# Changing a nanobody against a transposase

The target is a transposase from the Bacteroidota/Chlorobiota group.

Target sequence: MFPSELMEYFEISKFELLCSLETRKEYWLIEFEEKNELPHGYSSLDYESKGFIGSKLIQDFPLRGKAVYLSINKRRWRHKQTGAIIKRDFTFIADGSKFTKELSDFLKDRG

Starting nanobody, numbered sequentially along its chain: EVQLQASGGGLVQAGGSLRLSCAASGSIDGKYVMAWYRQSPGKERELVAKSGTYLTKYADSVKGRFTISNDAAKNTVDLQMNSLKPEDTAVYYCNARNYYLLGGNPGYTDVWGQGTQVTVSS

Co-folded model of the target and the binder:
Amino acid sequence: MFPSELMEYFEISKFELLCSLETRKEYWLIEFEEKNELPHGYSSLDYESKGFIGSKLIQDFPLRGKAVYLSINKRRWRHKQTGAIIKRDFTFIADGSKFTKELSDFLKDRG
Amino acid sequence: EVQLQASGGGLVQAGGSLRLSCAASGSIDGKYVMAWYRQSPGKERELVAKSGTYLTKYADSVKGRFTISNDAAKNTVDLQMNSLKPEDTAVYYCNARNYYLLGGNPGYTDVWGQGTQVTVSS
Repeated sequence: MFPSELMEYFEISKFELLCSLETRKEYWLIEFEEKNELPHGYSSLDYESKGFIGSKLIQDFPLRGKAVYLSINKRRWRHKQTGAIIKRDFTFIADGSKFTKELSDFLKDRG
Repeated sequence: EVQLQASGGGLVQAGGSLRLSCAASGSIDGKYVMAWYRQSPGKERELVAKSGTYLTKYADSVKGRFTISNDAAKNTVDLQMNSLKPEDTAVYYCNARNYYLLGGNPGYTDVWGQGTQVTVSS
């Protein structure tokens, strides 16, 4: 099961089995796009969608014996008058890491 | 690196149809995630459709009207656009995204075709 934040705030936009040319091993790629729903406390009278910040790729626990990579696409919104940018922050991404928070914690605990 | 060339745009009356084609200069088989995007003046580029083995994703505004398909024999990714509306007026771009792992580090590169203009008159 994916982290609850990922399931609550994102939709799957791509799901593929790919092969690494370097290792010749198969891996899952799952793209997630943040839903176009303003964060709580912000009004569409004041804010407009500014698309996605960009893709961040992170590794999660293996699925059916294959590595899993998540492409996370976070949205941003802009205040119509001031130009201020808002976005959600999520806890499932380990700080400064290429791993989900859960996988990062698991690896630290075992090491 | 693959090069992409989008074609098939033009002027069409509302309710009409167009078929866009994205020709690739090299093999895209098994290496690239293919998609169509569009951009209207003053707006950011938005997803129209993503092709996939297990999932095909469409923007809500085009569901039921547009169909993305691959033609391996022609090495193209096509976008069939039906029941066109003035709101579909935009420059349409095809995209190939190459996902990779290098030294255990995941990444991606995007390849973009030149756009093809679609204008839908009311």

Nothing here is measured: every structure and outcome is a prediction.

## CDR3, CDR2 and the target's strands

Q: What happens on changing tyrosine 108 to arginine in the binder's CDR3?

A: The change is expected to hurt. Tyr108 lies against target Ser55 and Leu57, and a flexible, charged arginine probably covers them less well than a ring. The variant has no reliable pose, so the starting design remains the running best.

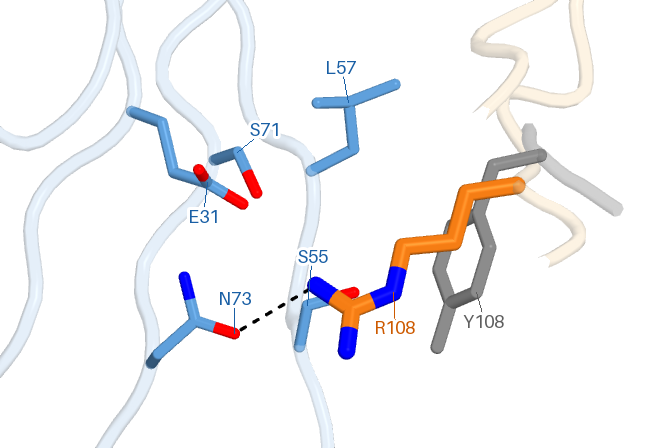
Tyrosine 108 to arginine, with the old side chain gray, the new one orange and target residues, including Ser55 and Leu57, blue. Only one of the repeated predictions is pictured each time, with dashes for its possible hydrogen bonds; the text follows the consensus of the predictions, so the two can differ.

Q: How does glycine 52 to asparagine in CDR2 fare?

A: The modelled interface deteriorates. Gly52 only grazes target Lys14 and Glu16, and the variant cannot be placed with confidence. There may be little room for a side chain here.

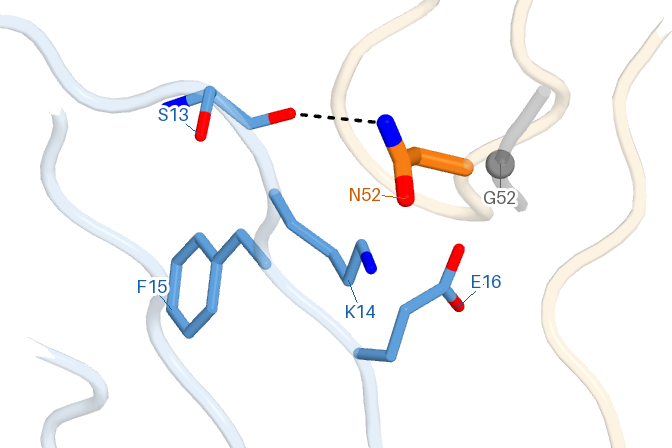
Glycine 52 to asparagine, beside target Ser13 through Glu16.

Q: What about serine 51 to glutamine in CDR2 with arginine 97 to threonine in CDR3?

A: Together they are expected to hurt. Ser51 makes a backbone hydrogen bond to target Lys14, and Arg97 hydrogen bonds to target Ser55. No dependable pose emerges, and this design cannot separate the changes.

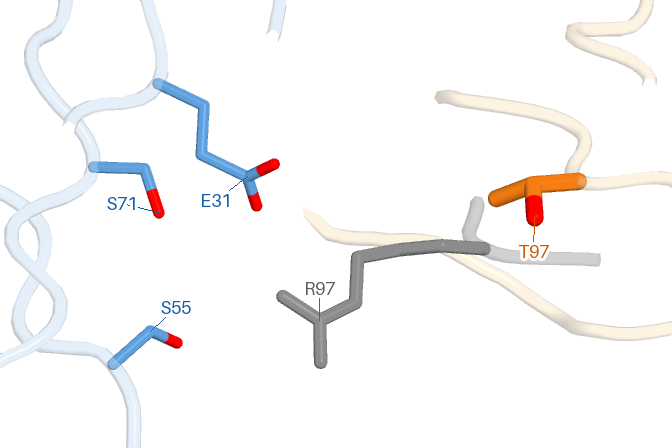
Arginine 97 to threonine, with target Glu31, Ser55 and Ser71.

Q: And arginine 97 to threonine alone?

A: This too is expected to hurt, even with Ser51 intact. The pose is uncertain, but threonine is probably too short to replace arginine's bond to target Ser55.

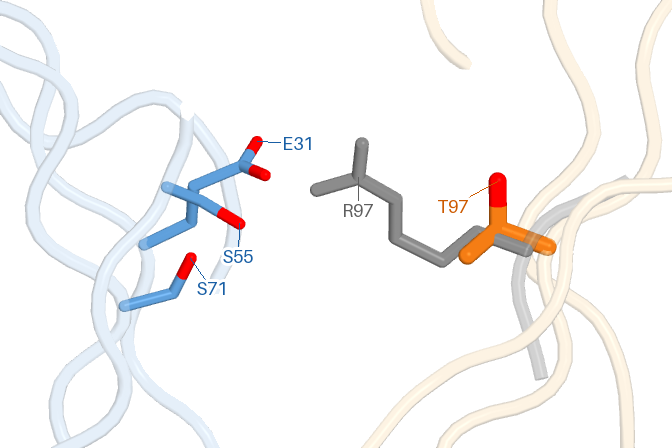
Arginine 97 to threonine, near target Glu31, Ser55 and Ser71.

Q: What follows from tyrosine 54 to phenylalanine in CDR2?

A: The modelled interface improves, and this design becomes the running best. Either ring rests on target Phe15 and Glu16, so the hydroxyl appears dispensable. Binder Leu101 also gains contact with target Ser20, though that does not clearly explain the improvement.

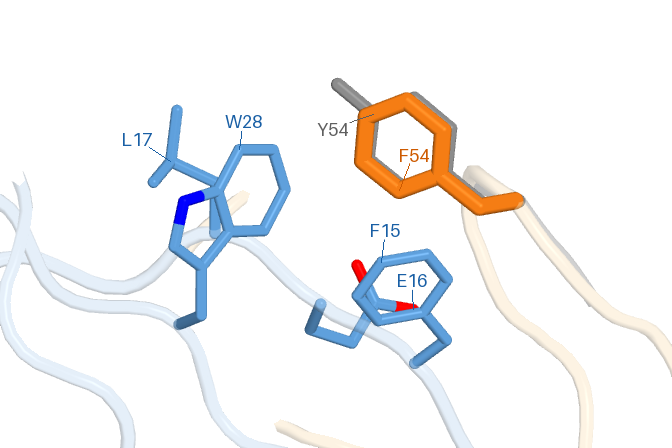
Tyrosine 54 to phenylalanine, with target Phe15, Glu16, Leu17 and Trp28.

## Around the target's glutamates

Q: With Phe54 carried forward, what does glycine 103 to serine in CDR3 do?

A: It is expected to hurt badly. The backbone of Gly103 hydrogen bonds to target Glu22, while the variant has no trustworthy pose. In this sequence, the loop may depend on glycine's flexibility.

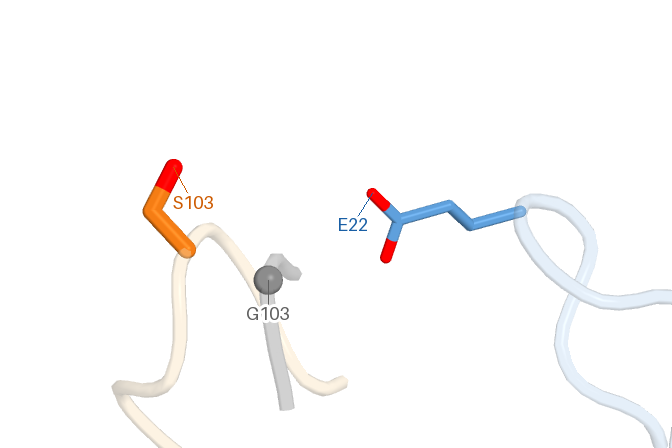
Glycine 103 to serine near target Glu22, with the variant laid onto the earlier design's pose.

Q: How does leucine 101 to methionine in CDR3 compare?

A: The modelled interface deteriorates sharply. Leu101 nestles against target Ser20, Tyr27 and Tyr69. Methionine is also hydrophobic, yet leaves the binder's placement unresolved, suggesting that leucine's branched shape matters.

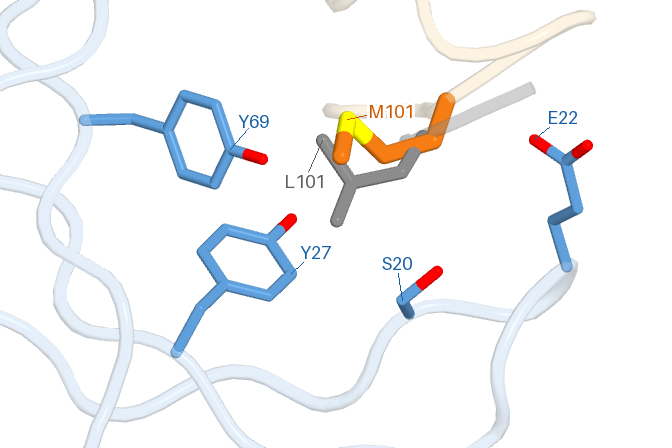
Leucine 101 to methionine, among target Ser20, Tyr27 and Tyr69.

Q: What comes of threonine 53 to alanine in CDR2?

A: This change is expected to hurt greatly. Thr53 hydrogen bonds to target Glu16 through both backbone and side chain. Alanine has no hydroxyl to offer the carboxylate, which may be why no convincing pose appears.

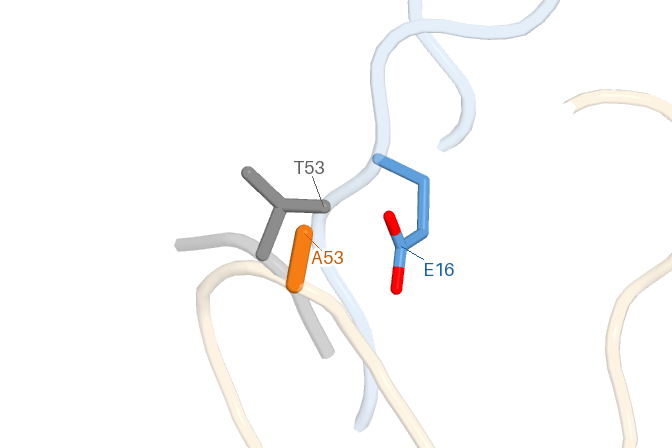
Threonine 53 to alanine, beside target Glu16.

Q: What if asparagine 98 to isoleucine accompanies glycine 103 to serine in CDR3?

A: The pair is expected to help, and both changes join the running best. Ser103 keeps the backbone bond to target Glu22 and adds a side-chain hydrogen bond, while binder Tyr99 loses packing against target Leu18 and Glu31. Neither Asn98 nor Ile98 touches the target steadily. Since serine alone fares poorly, isoleucine may help the loop accommodate it, but isoleucine's effect on its own is unknown.

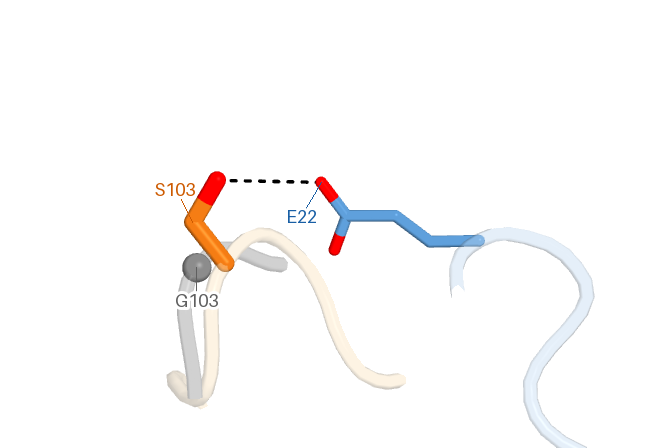
Glycine 103 to serine, beside target Glu22.

Q: On this background, how does arginine 97 to glutamine fare?

A: The modelled interface deteriorates severely. Arg97 now hydrogen bonds to target Ser55 and Asn73 and forms a salt bridge with Glu31. Like threonine, glutamine gives no reliable pose, so this position seems to need arginine's reach, its charge or both.

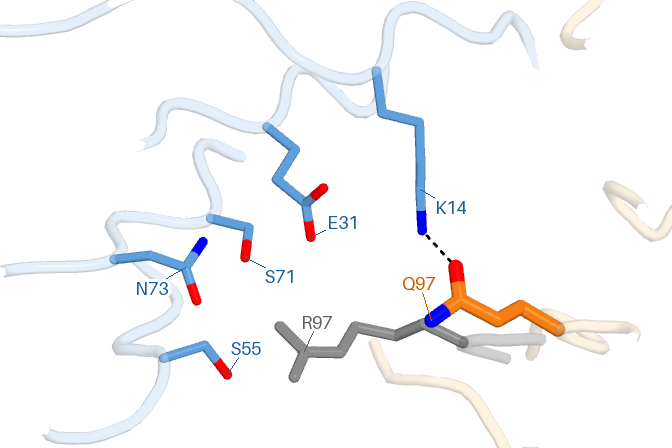
Arginine 97 to glutamine, with target Glu31, Ser55 and Asn73.

Q: What does leucine 102 to lysine in CDR3 bring?

A: The modelled interface holds about level, and the running best keeps leucine. Either residue merely brushes target Glu22. Binder Lys31 gains contact with target Leu18, while Ser103 loses its side-chain bond to Glu22.

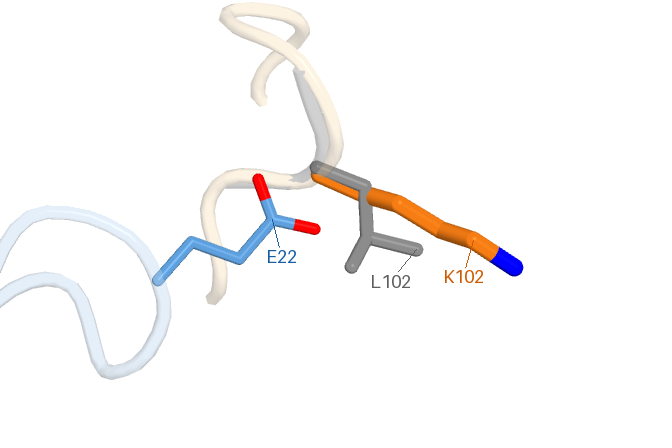
Leucine 102 to lysine, near target Glu22.

Q: What about tyrosine 100 to asparagine with glycine 107 to leucine, both in CDR3?

A: The combination is expected to hurt. Before and after, position 100 only skims target Tyr27, and position 107 target Leu57. Binder Lys50 gains a hydrogen bond to target Ser13 and Tyr99 regains packing on target Leu18 and Glu31, but Ser103 loses its side-chain bond to target Glu22. These mixed shifts do not explain the outcome, and neither change can be singled out.

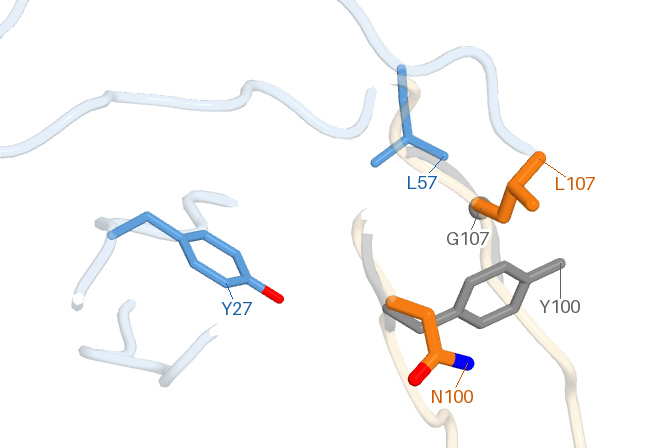
Tyrosine 100 to asparagine and glycine 107 to leucine, with target Tyr27 and Leu57.

## Near target Lys14 and Lys98

Q: What is the effect of valine 33 to glycine in CDR1?

A: The modelled interface improves, giving a new running best. Val33 presses on target Lys14 and Glu16, whereas Gly33 scarcely reaches Lys14, and binder Tyr99 recovers contact with target Leu18. Removing hydrophobic bulk beside charged residues may let neighbouring groups settle better.

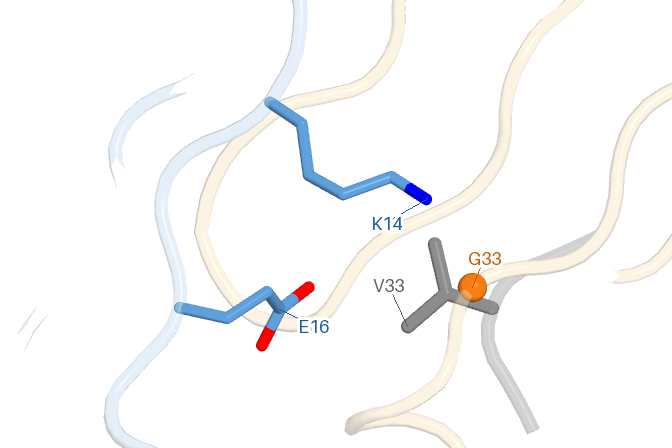
Valine 33 to glycine, with target Lys14 and Glu16.

Q: How do serine 103 to asparagine and asparagine 105 to aspartate in CDR3 fare together?

A: Little difference is expected, and neither is kept. Asn103 retains only the backbone bond to target Glu22, while Asp105 turns a hydrogen bond with target Lys98 into a salt bridge. The loss and gain may offset each other.

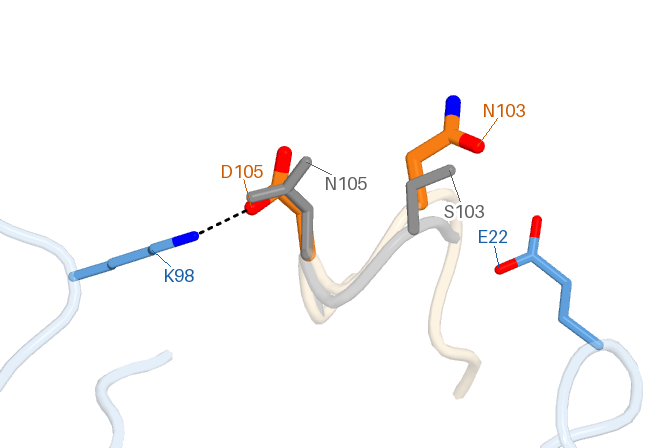
Serine 103 to asparagine and asparagine 105 to aspartate, with target Glu22 and Lys98.

Q: What happens with tyrosine 99 to aspartate in CDR3?

A: The modelled interface deteriorates steeply. Tyr99 lies against target Leu18, Leu29, Leu57 and Ser71 and hydrogen bonds to Glu31 and Ser71. Asp99 keeps only Leu18 and forms a salt bridge with target Lys14. Binder Arg97 ends up near that like-charged lysine and loses its bridge to target Glu31, and binder Lys50 loses its bridge to target Glu33. The new charge pair apparently cannot make up for these losses.

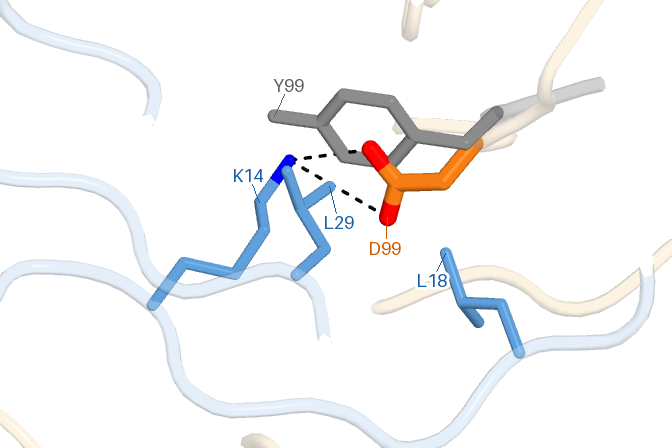
Tyrosine 99 to aspartate near target Lys14, Leu18 and Leu29, with the old binder laid onto the new pose.

Q: How does leucine 55 to valine in CDR2 compare?

A: The modelled interface is about as good, and the running best stands. Leu55 touches target Ile12, Ser13 and Lys14, while the shorter valine reaches only Ser13. Binder Glu44 also loses a hydrogen bond to the backbone of target Gly51. These contacts seem to matter little.

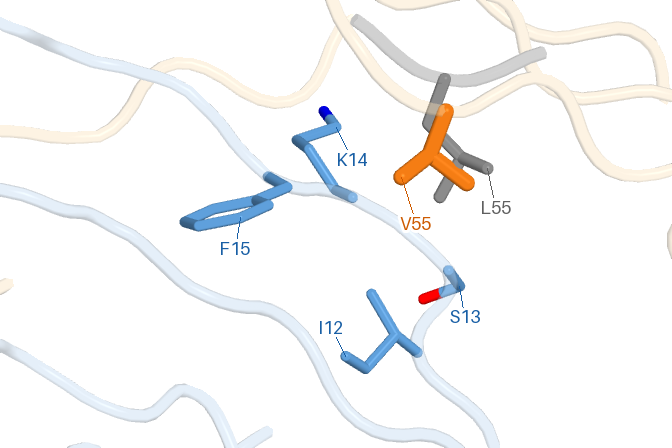
Leucine 55 to valine, beside target Ile12 through Phe15.

## The whole interface

The best design overall combines valine 33 to glycine, tyrosine 54 to phenylalanine, asparagine 98 to isoleucine and glycine 103 to serine. It is predicted to be far better than the start, with moderate confidence in its interface.

Its sequence: EVQLQASGGGLVQAGGSLRLSCAASGSIDGKYGMAWYRQSPGKERELVAKSGTFLTKYADSVKGRFTISNDAAKNTVDLQMNSLKPEDTAVYYCNARIYYLLSGNPGYTDVWGQGTQVTVSS

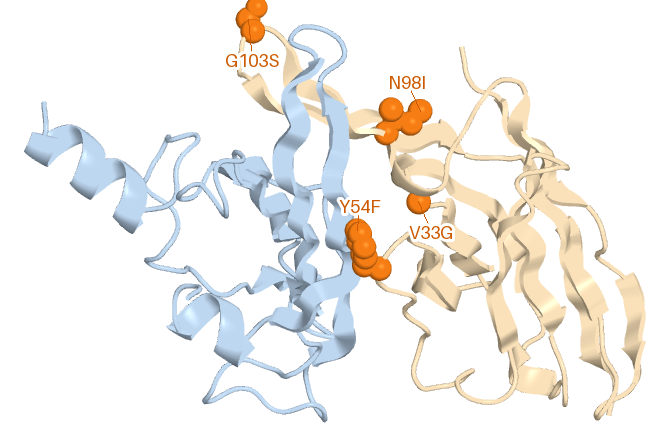
The final complex, with the target pale blue, the binder pale orange and side chains that differ from the start as orange spheres.

The predictions favor a CDR3 that covers the target's hydrophobic strand residues: aromatic Tyr99 on Leu18, Leu29 and Leu57, Tyr108 on Leu57, and branched Leu101 against Tyr27 and Tyr69. They also favor partners for the target's glutamates, with long, positive Arg97 at Glu31 and the hydroxyl of Thr53 at Glu16. Ser103 at target Glu22 is favored only alongside binder Ile98.

Elsewhere on the binder, they prefer phenylalanine at 54 and glycine at 33 and 52, and tolerate valine at 55 and lysine at 102. They argue against replacing Tyr99 or Tyr108 with charged residues, shortening Arg97, removing the hydroxyl of Thr53 or trading Leu101 for methionine.